Interviewer: The site on this Nocardioides ferredoxin puts acidic side chains beside an exposed phenylalanine, next to loops bearing histidines and a proline. How does a minibinder satisfy both charged and oily surfaces?

The target is: MDEHPLHQPEGRPMRFAIDLRQCQDHGHCAFTSSAFDLDGRGRLAVRKPGLQQFVSEPLPASLRDEIEEAVFACPAQAIDLLDDDA

The starting binder is: SIFNLSRAERMRISGYAVAFLVKLYREDRRRARRFRDRVWEIAEESTPEETIERNRRLAMEFGAGEREAERVGEGLLVWLLASPRGQRIFLQ

This is the structural model for those sequences.
């Protein structure tokens, strides 16, 4: 019949985006989730000169809850979860 | 005073707020959103001193013990000030 049922994409990948103009580098997202990283000065590691927005690579669904926690608790509201079908 | 904190102190103190927000979110996402909405409502109608005390009481209503609530109340003011909206409310 069908073989590969598969992959029901329950684990459909998700992404997050950070508005780097709004982020004030409080760093709490990195304490909430390993998906976020800080450099040696305590700023978001993804920052580069001139970069205004960061969009992550696709991430496994197992990280969804901790990323949602970071989105919820961000004081600047700088993080969005991108999980809509496009 | 809370308006003269270094960046490291602001991170540490607002961290109490973040920890409580995440704790509530893990327990019940809808309830956590109601808590966060009330924090903003209180901020828009209160002085900084009033928001600390009202948020301390709010945190206890949402399950914090007294010591945790004290830290959360102060932490939430610093947390609010870390956002453009909170800065507009309190710093004009």

Designer: Its first helix runs from the target's H26 and H28 to F72. Binder R26 and R29 meet the acids, while W79 and A82 cover target P75. All structures and binding effects here are computed, not measured, and may be mistaken. Each step makes replacements in the template, the best binder so far.

Interviewer: Is R7→Y + M11→H + S14→V + A32→D tolerated without loss of predicted affinity?

Designer: No, it falls sharply, and no reliable pose emerges. In the template, M11 rests on target H26, S14 hydrogen-bonds to target H28, and A32 touches target F72. Valine cannot make that bond, and aspartate puts charge against a ring; either could contribute.

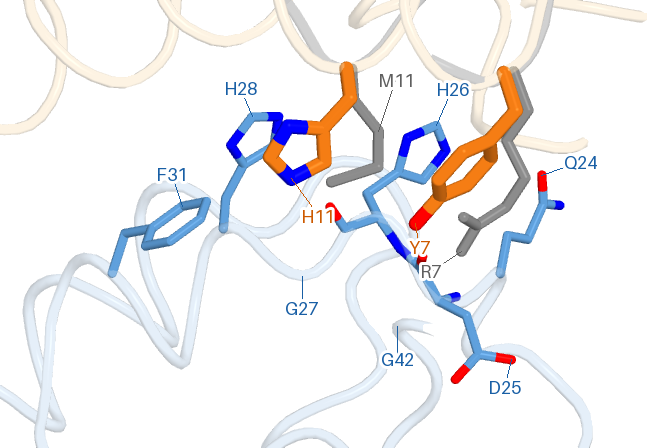
M11→H and R7→Y overlaid on the earlier pose near target Q24, H26 and H28, with old side chains gray, new ones orange and target residues blue. Only one of the repeated predictions is pictured each time, with dashes for its possible hydrogen bonds; the text follows the consensus of the predictions, so the two can differ.

Interviewer: True or false: with R7→Q + R29→Y + W79→L + A82→H, predicted binding weakens.

Designer: True, greatly, and the placement is uncertain. Tyrosine cannot keep R29's salt bridges to target D65 and E68, and leucine lacks the indole NH that lets W79 bond to the backbone of target A73.

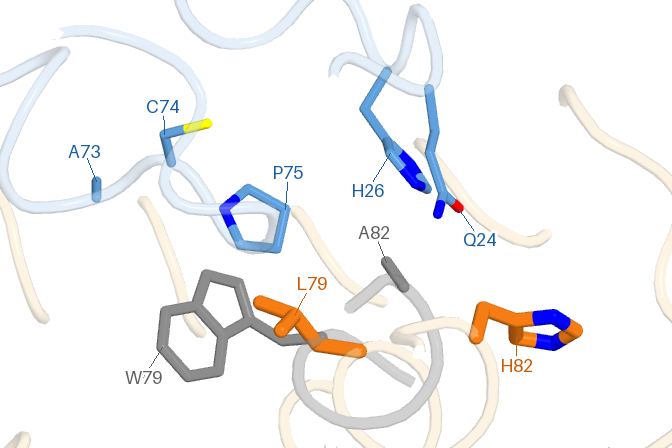
W79→L and A82→H overlaid on the earlier pose near target H26, A73 and P75.

Interviewer: Does R33→M + S83→W reduce the modelled hold?

Designer: Yes, it is reduced. R33 only grazes target F72, and loop residue S83 grazes target P75 and A76. Tryptophan might crowd that loop, but without a dependable pose the cause stays open.

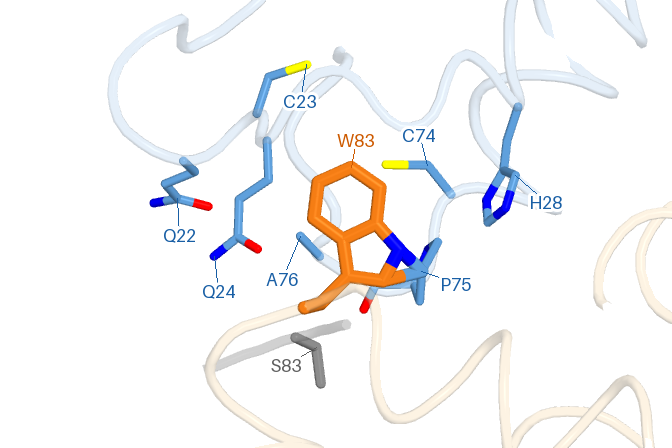
S83→W near target C74, P75 and A76.

Interviewer: Would R33→H + Q87→R be expected to bind less well than the template?

Designer: No, better, and it becomes the template. H33 lies against target F72, which arginine only brushed, plausibly a favorable meeting of rings. Neither residue at 87 makes steady contact. The binder's G15 backbone now bonds to target H28, V18 reaches target P75, and P84 meets target Q22, though V22 leaves target E69. Neither replacement can claim the gain alone.

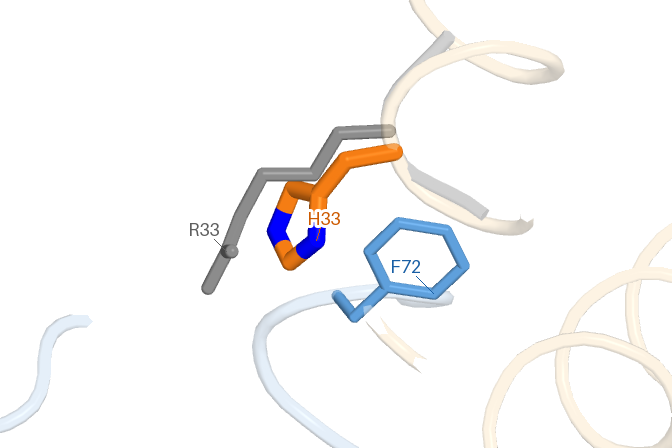
R33→H beside target F72.

Interviewer: How does predicted binding shift with V18→I + L21→F + R29→Q + H33→F?

Designer: Far downward, with no convincing pose. V18 fits against target H28 and P75, and L21 against target F72 and A73, so larger residues may not fit. Neutral glutamine also forfeits the salt bridge to target E68.

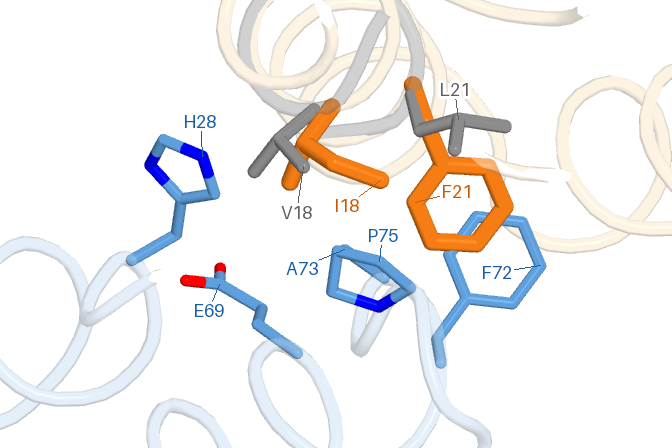
V18→I and L21→F overlaid on the earlier pose near target H28, F72, A73 and P75.

Interviewer: Does predicted affinity survive L21→Y + A82→I?

Designer: No, the loss is large and the pose unresolved. Both add bulk where the template already touches: L21 at target F72 and A73, A82 at target H26 and P75. Crowding is a reasonable guess.

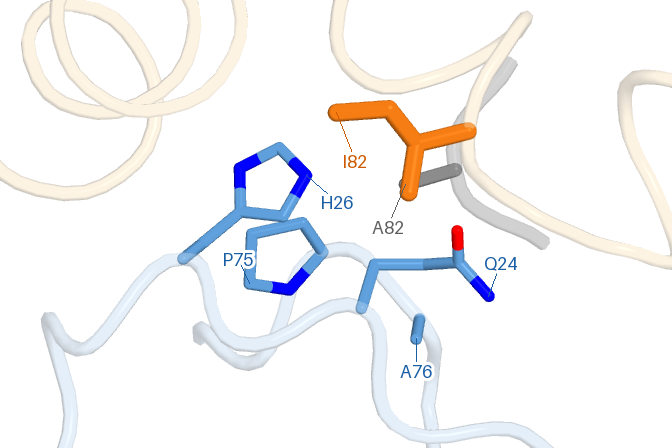
A82→I overlaid on the earlier pose near target H26 and P75.

Interviewer: True or false: Y25→W + S83→I binds less well in the model.

Designer: True, much less well. W25 keeps tyrosine's contacts with target E68, E69 and F72, and I83 adds target P75 to serine's contact with A76. But the binder's G15, V18 and L21 lose target H28, P75 and A73 respectively. The extra bulk may unseat the first helix.

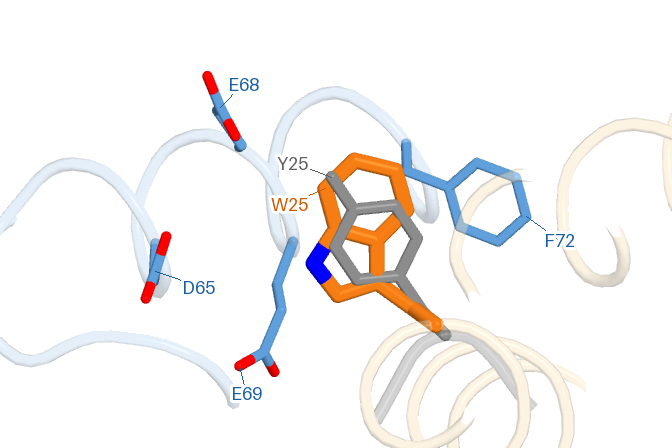
Y25→W beside target E68, E69 and F72.

Interviewer: Does A32→I + P84→L loosen the predicted grip?

Designer: Yes, severely, leaving no trustworthy pose. A32's methyl already reaches target F72, so isoleucine may lack room. P84 touches target Q22 and starts a helix, where proline's rigidity may help.

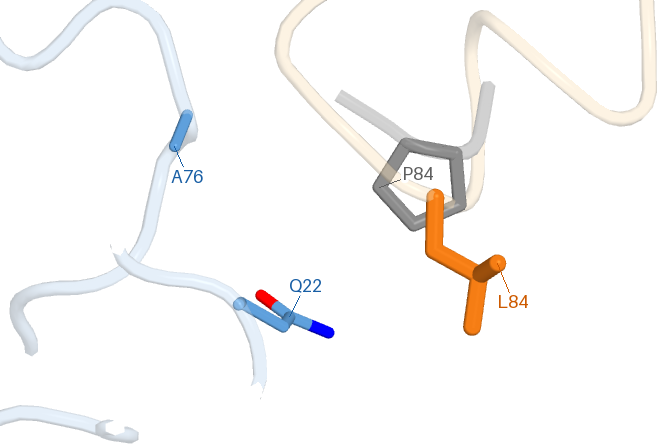
P84→L near target Q22 and A76.

Interviewer: Would L21→Y + A82→G be predicted to bind less well?

Designer: Yes, far less well, and its position is unclear. Glycine removes the methyl facing target H26 and P75. Tyrosine at 21 now accompanies a large loss whether 82 grows or shrinks, which suggests it fits poorly against target F72 and A73.

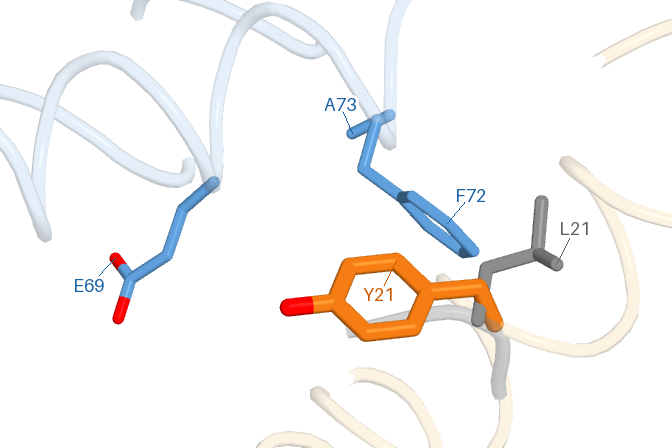
L21→Y near target E69, F72 and A73.

Interviewer: Which way does computed binding move with R10→Q + Y25→F + A32→I + S83→L?

Designer: Steeply down, without a settled pose. R10 scarcely reaches target H26. Phenylalanine removes Y25's hydroxyl near target E68 and E69, while 32 and 83 grow against target F72 and A76. These effects cannot be separated.

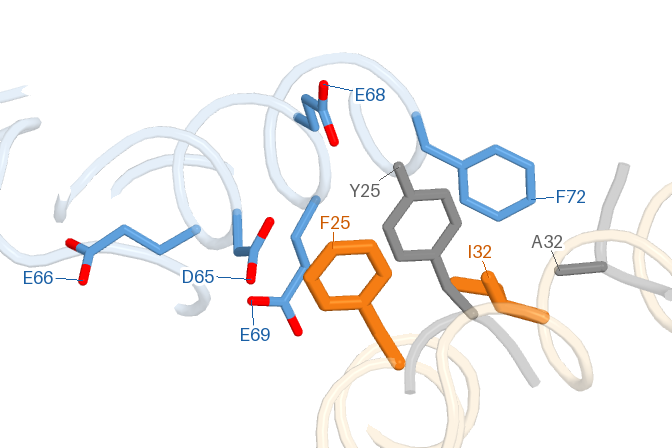
Y25→F and A32→I near target E68, E69 and F72.

Interviewer: Is H33→R + A82→G tolerated in the prediction?

Designer: No, affinity is lost. The restored arginine still touches target F72, but G82 only skims target H26 and P75. Binder M11 moves from target H26 to F31, and S14 and G15 lose their bonds to target H26 and H28 respectively. Binder V22 gains target E69 and Y25 bonds to target E68, apparently without compensating.

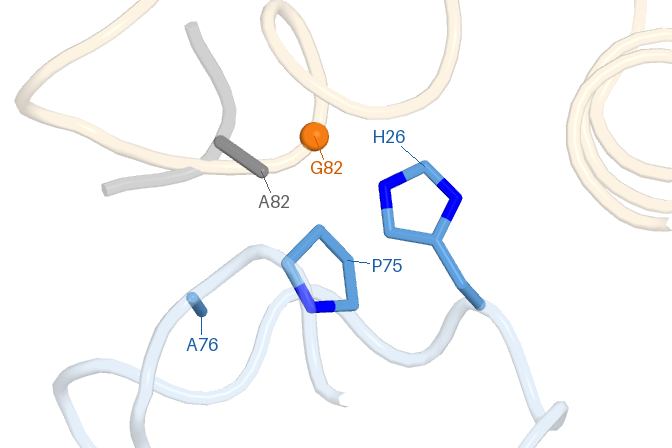
A82→G beside target H26, P75 and A76.

Interviewer: True or false: R7→K + S14→D + R26→F + A32→R lowers predicted affinity.

Designer: True, by a lot, and no pose is credible. Aspartate cannot donate hydrogen bonds as S14 can to target H26 and H28. Phenylalanine gives up R26's salt bridge to target E69, and arginine puts a long chain where alanine meets target F72.

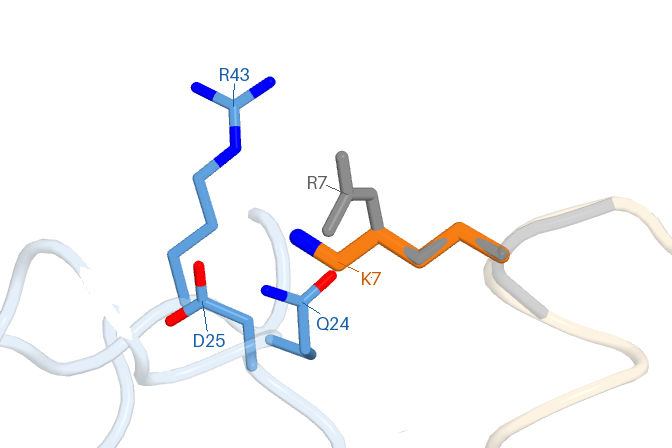
R7→K overlaid on the earlier pose near target Q24 and D25.

Interviewer: Does R7→L + R26→S + V78→L + S83→T weaken the computed hold?

Designer: Yes, drastically, with the placement in doubt. R7 and V78 lie at the fringe, and S83 touches target A76. The clearest chemical cost is at 26, where serine has neither the charge nor the reach for target E69.

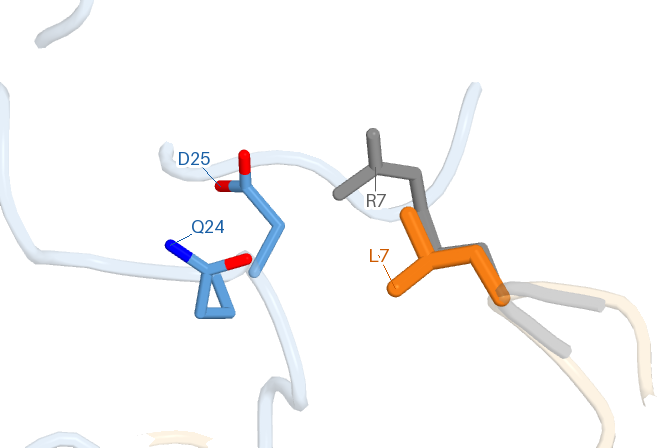
R7→L overlaid on the earlier pose near target Q24 and D25.

Interviewer: Would R10→Y + A82→V bind less well, as modelled?

Designer: Yes, much less well. Y10 finds no steady partner, and V82 keeps alanine's contacts with target H26 and P75. However, the backbone bonds from binder M11 and G15 to target H28 disappear, as does V18's contact with target P75. Branched valine may wedge the surfaces apart.

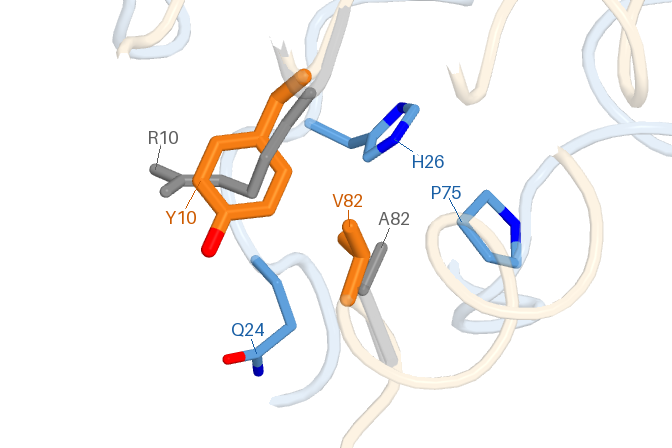
A82→V and R10→Y near target Q24, H26 and P75, with the old binder overlaid on the new pose.

Interviewer: How does G15→A + A82→G shift predicted binding?

Designer: Downward. A15 loses glycine's backbone bond to target H28, and G82 hardly touches target P75. Binder M11 and S14 lose bonds to target H28 and H26 respectively, and V18 leaves target P75. A methyl at 15 may obstruct close approach, although that position's bond also vanishes in the earlier H33→R + A82→G variant.

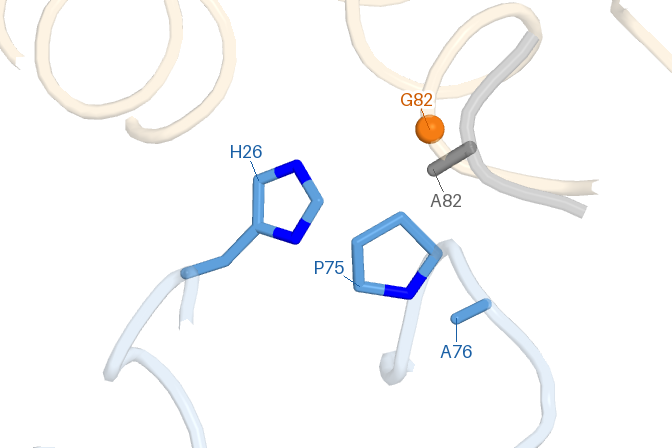
A82→G near target H26, P75 and A76.

Interviewer: Can the template take R10→F + R26→T without losing predicted affinity?

Designer: No, it drops heavily, and no firm pose remains. R10 is marginal, whereas R26 pairs with target E69. Every replacement at 26 removes that charge and accompanies a large loss, though never alone.

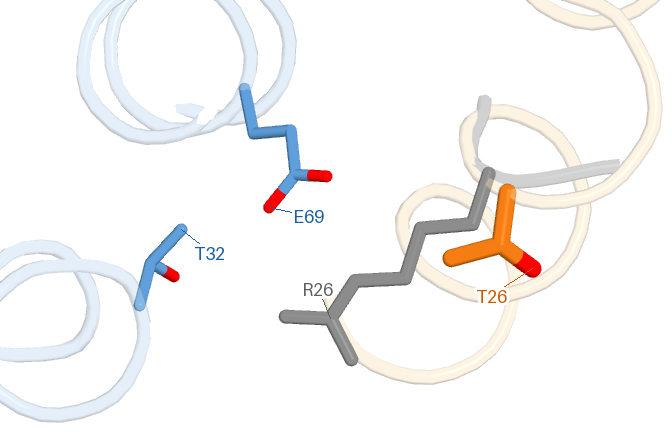
R26→T overlaid on the earlier pose near target T32 and E69.

Interviewer: True or false: V18→L + L21→W + R36→M + P84→H is expected to bind less well.

Designer: True, far less well, with no clear pose. Positions 18 and 21 grow against target H28 and F72, possibly crowding them. Methionine could pack against target F72 as R36 does, but cannot reproduce its bond to that residue's backbone.

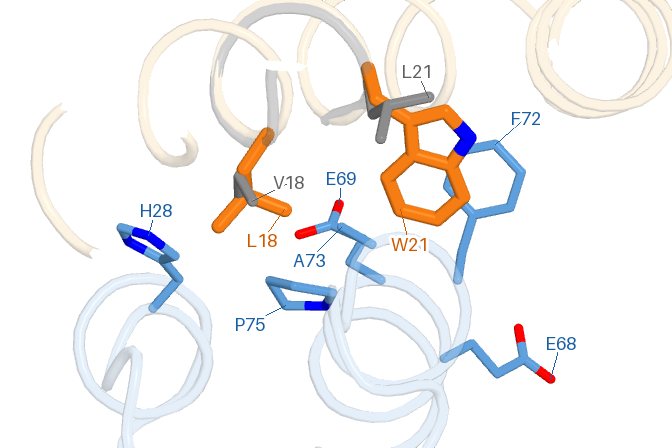
V18→L and L21→W overlaid on the earlier pose near target H28, F72, A73 and P75.

Interviewer: Does F3→L + F62→N + R71→E + L80→A reduce the predicted hold?

Designer: No, it becomes far firmer, and these replacements are kept. None of these positions steadily touches the target, before or after. Elsewhere, binder V22 regains target E69, W40 meets target Q77, and A82's backbone bonds to target Q24, while P84 leaves target Q22. The binder's helices may settle differently, but the contacts do not reveal why.

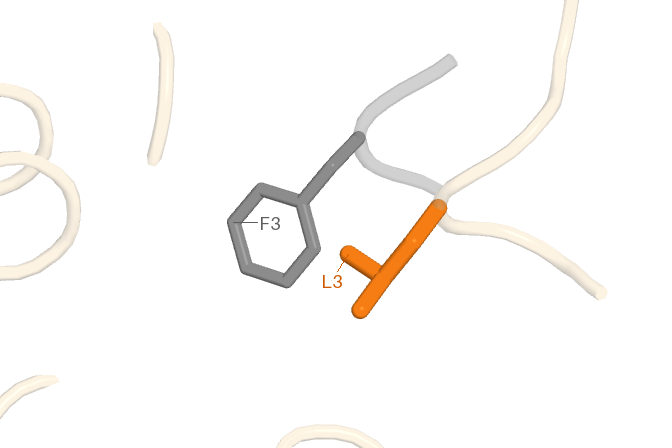
F3→L, with no target residue close enough to be drawn.

Interviewer: Which design comes out best overall?

Designer: That one, carrying F3→L + R33→H + F62→N + R71→E + L80→A + Q87→R. It has a confidently modelled interface and is predicted to bind far better than the start.

Its sequence is: SILNLSRAERMRISGYAVAFLVKLYREDRRRAHRFRDRVWEIAEESTPEETIERNRRLAMENGAGEREAEEVGEGLLVWALASPRGRRIFLQ

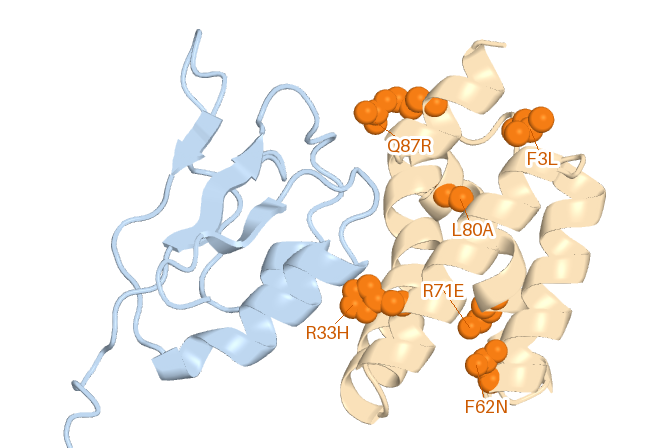
The final complex, with the target pale blue, the binder pale orange and side chains that differ from the start as orange spheres.

Interviewer: What does this target want from a binder?

Designer: The predictions favor surrounding target F72 with binder L21, Y25, a small A32, H33 and R36, which also bonds to its backbone. They favor positive side chains at binder 26 and 29 for target E69, D65 and E68. The target's histidines suit M11, a small hydrogen-bonding S14 and a close-fitting G15. Target P75 suits V18, W79 and A82, and in the final model binder R7, R36 and R87 bond to target Q24, Q77 and Q22 respectively.

They disfavor aromatics at binder 21, extra bulk at 18, 32 or 83, either growing or shrinking A82, and removing the salt-bridging arginines. Because replacements come in groups, each preference is an inference. Positions away from the interface deserve attention too, since the large predicted gain comes from changing those.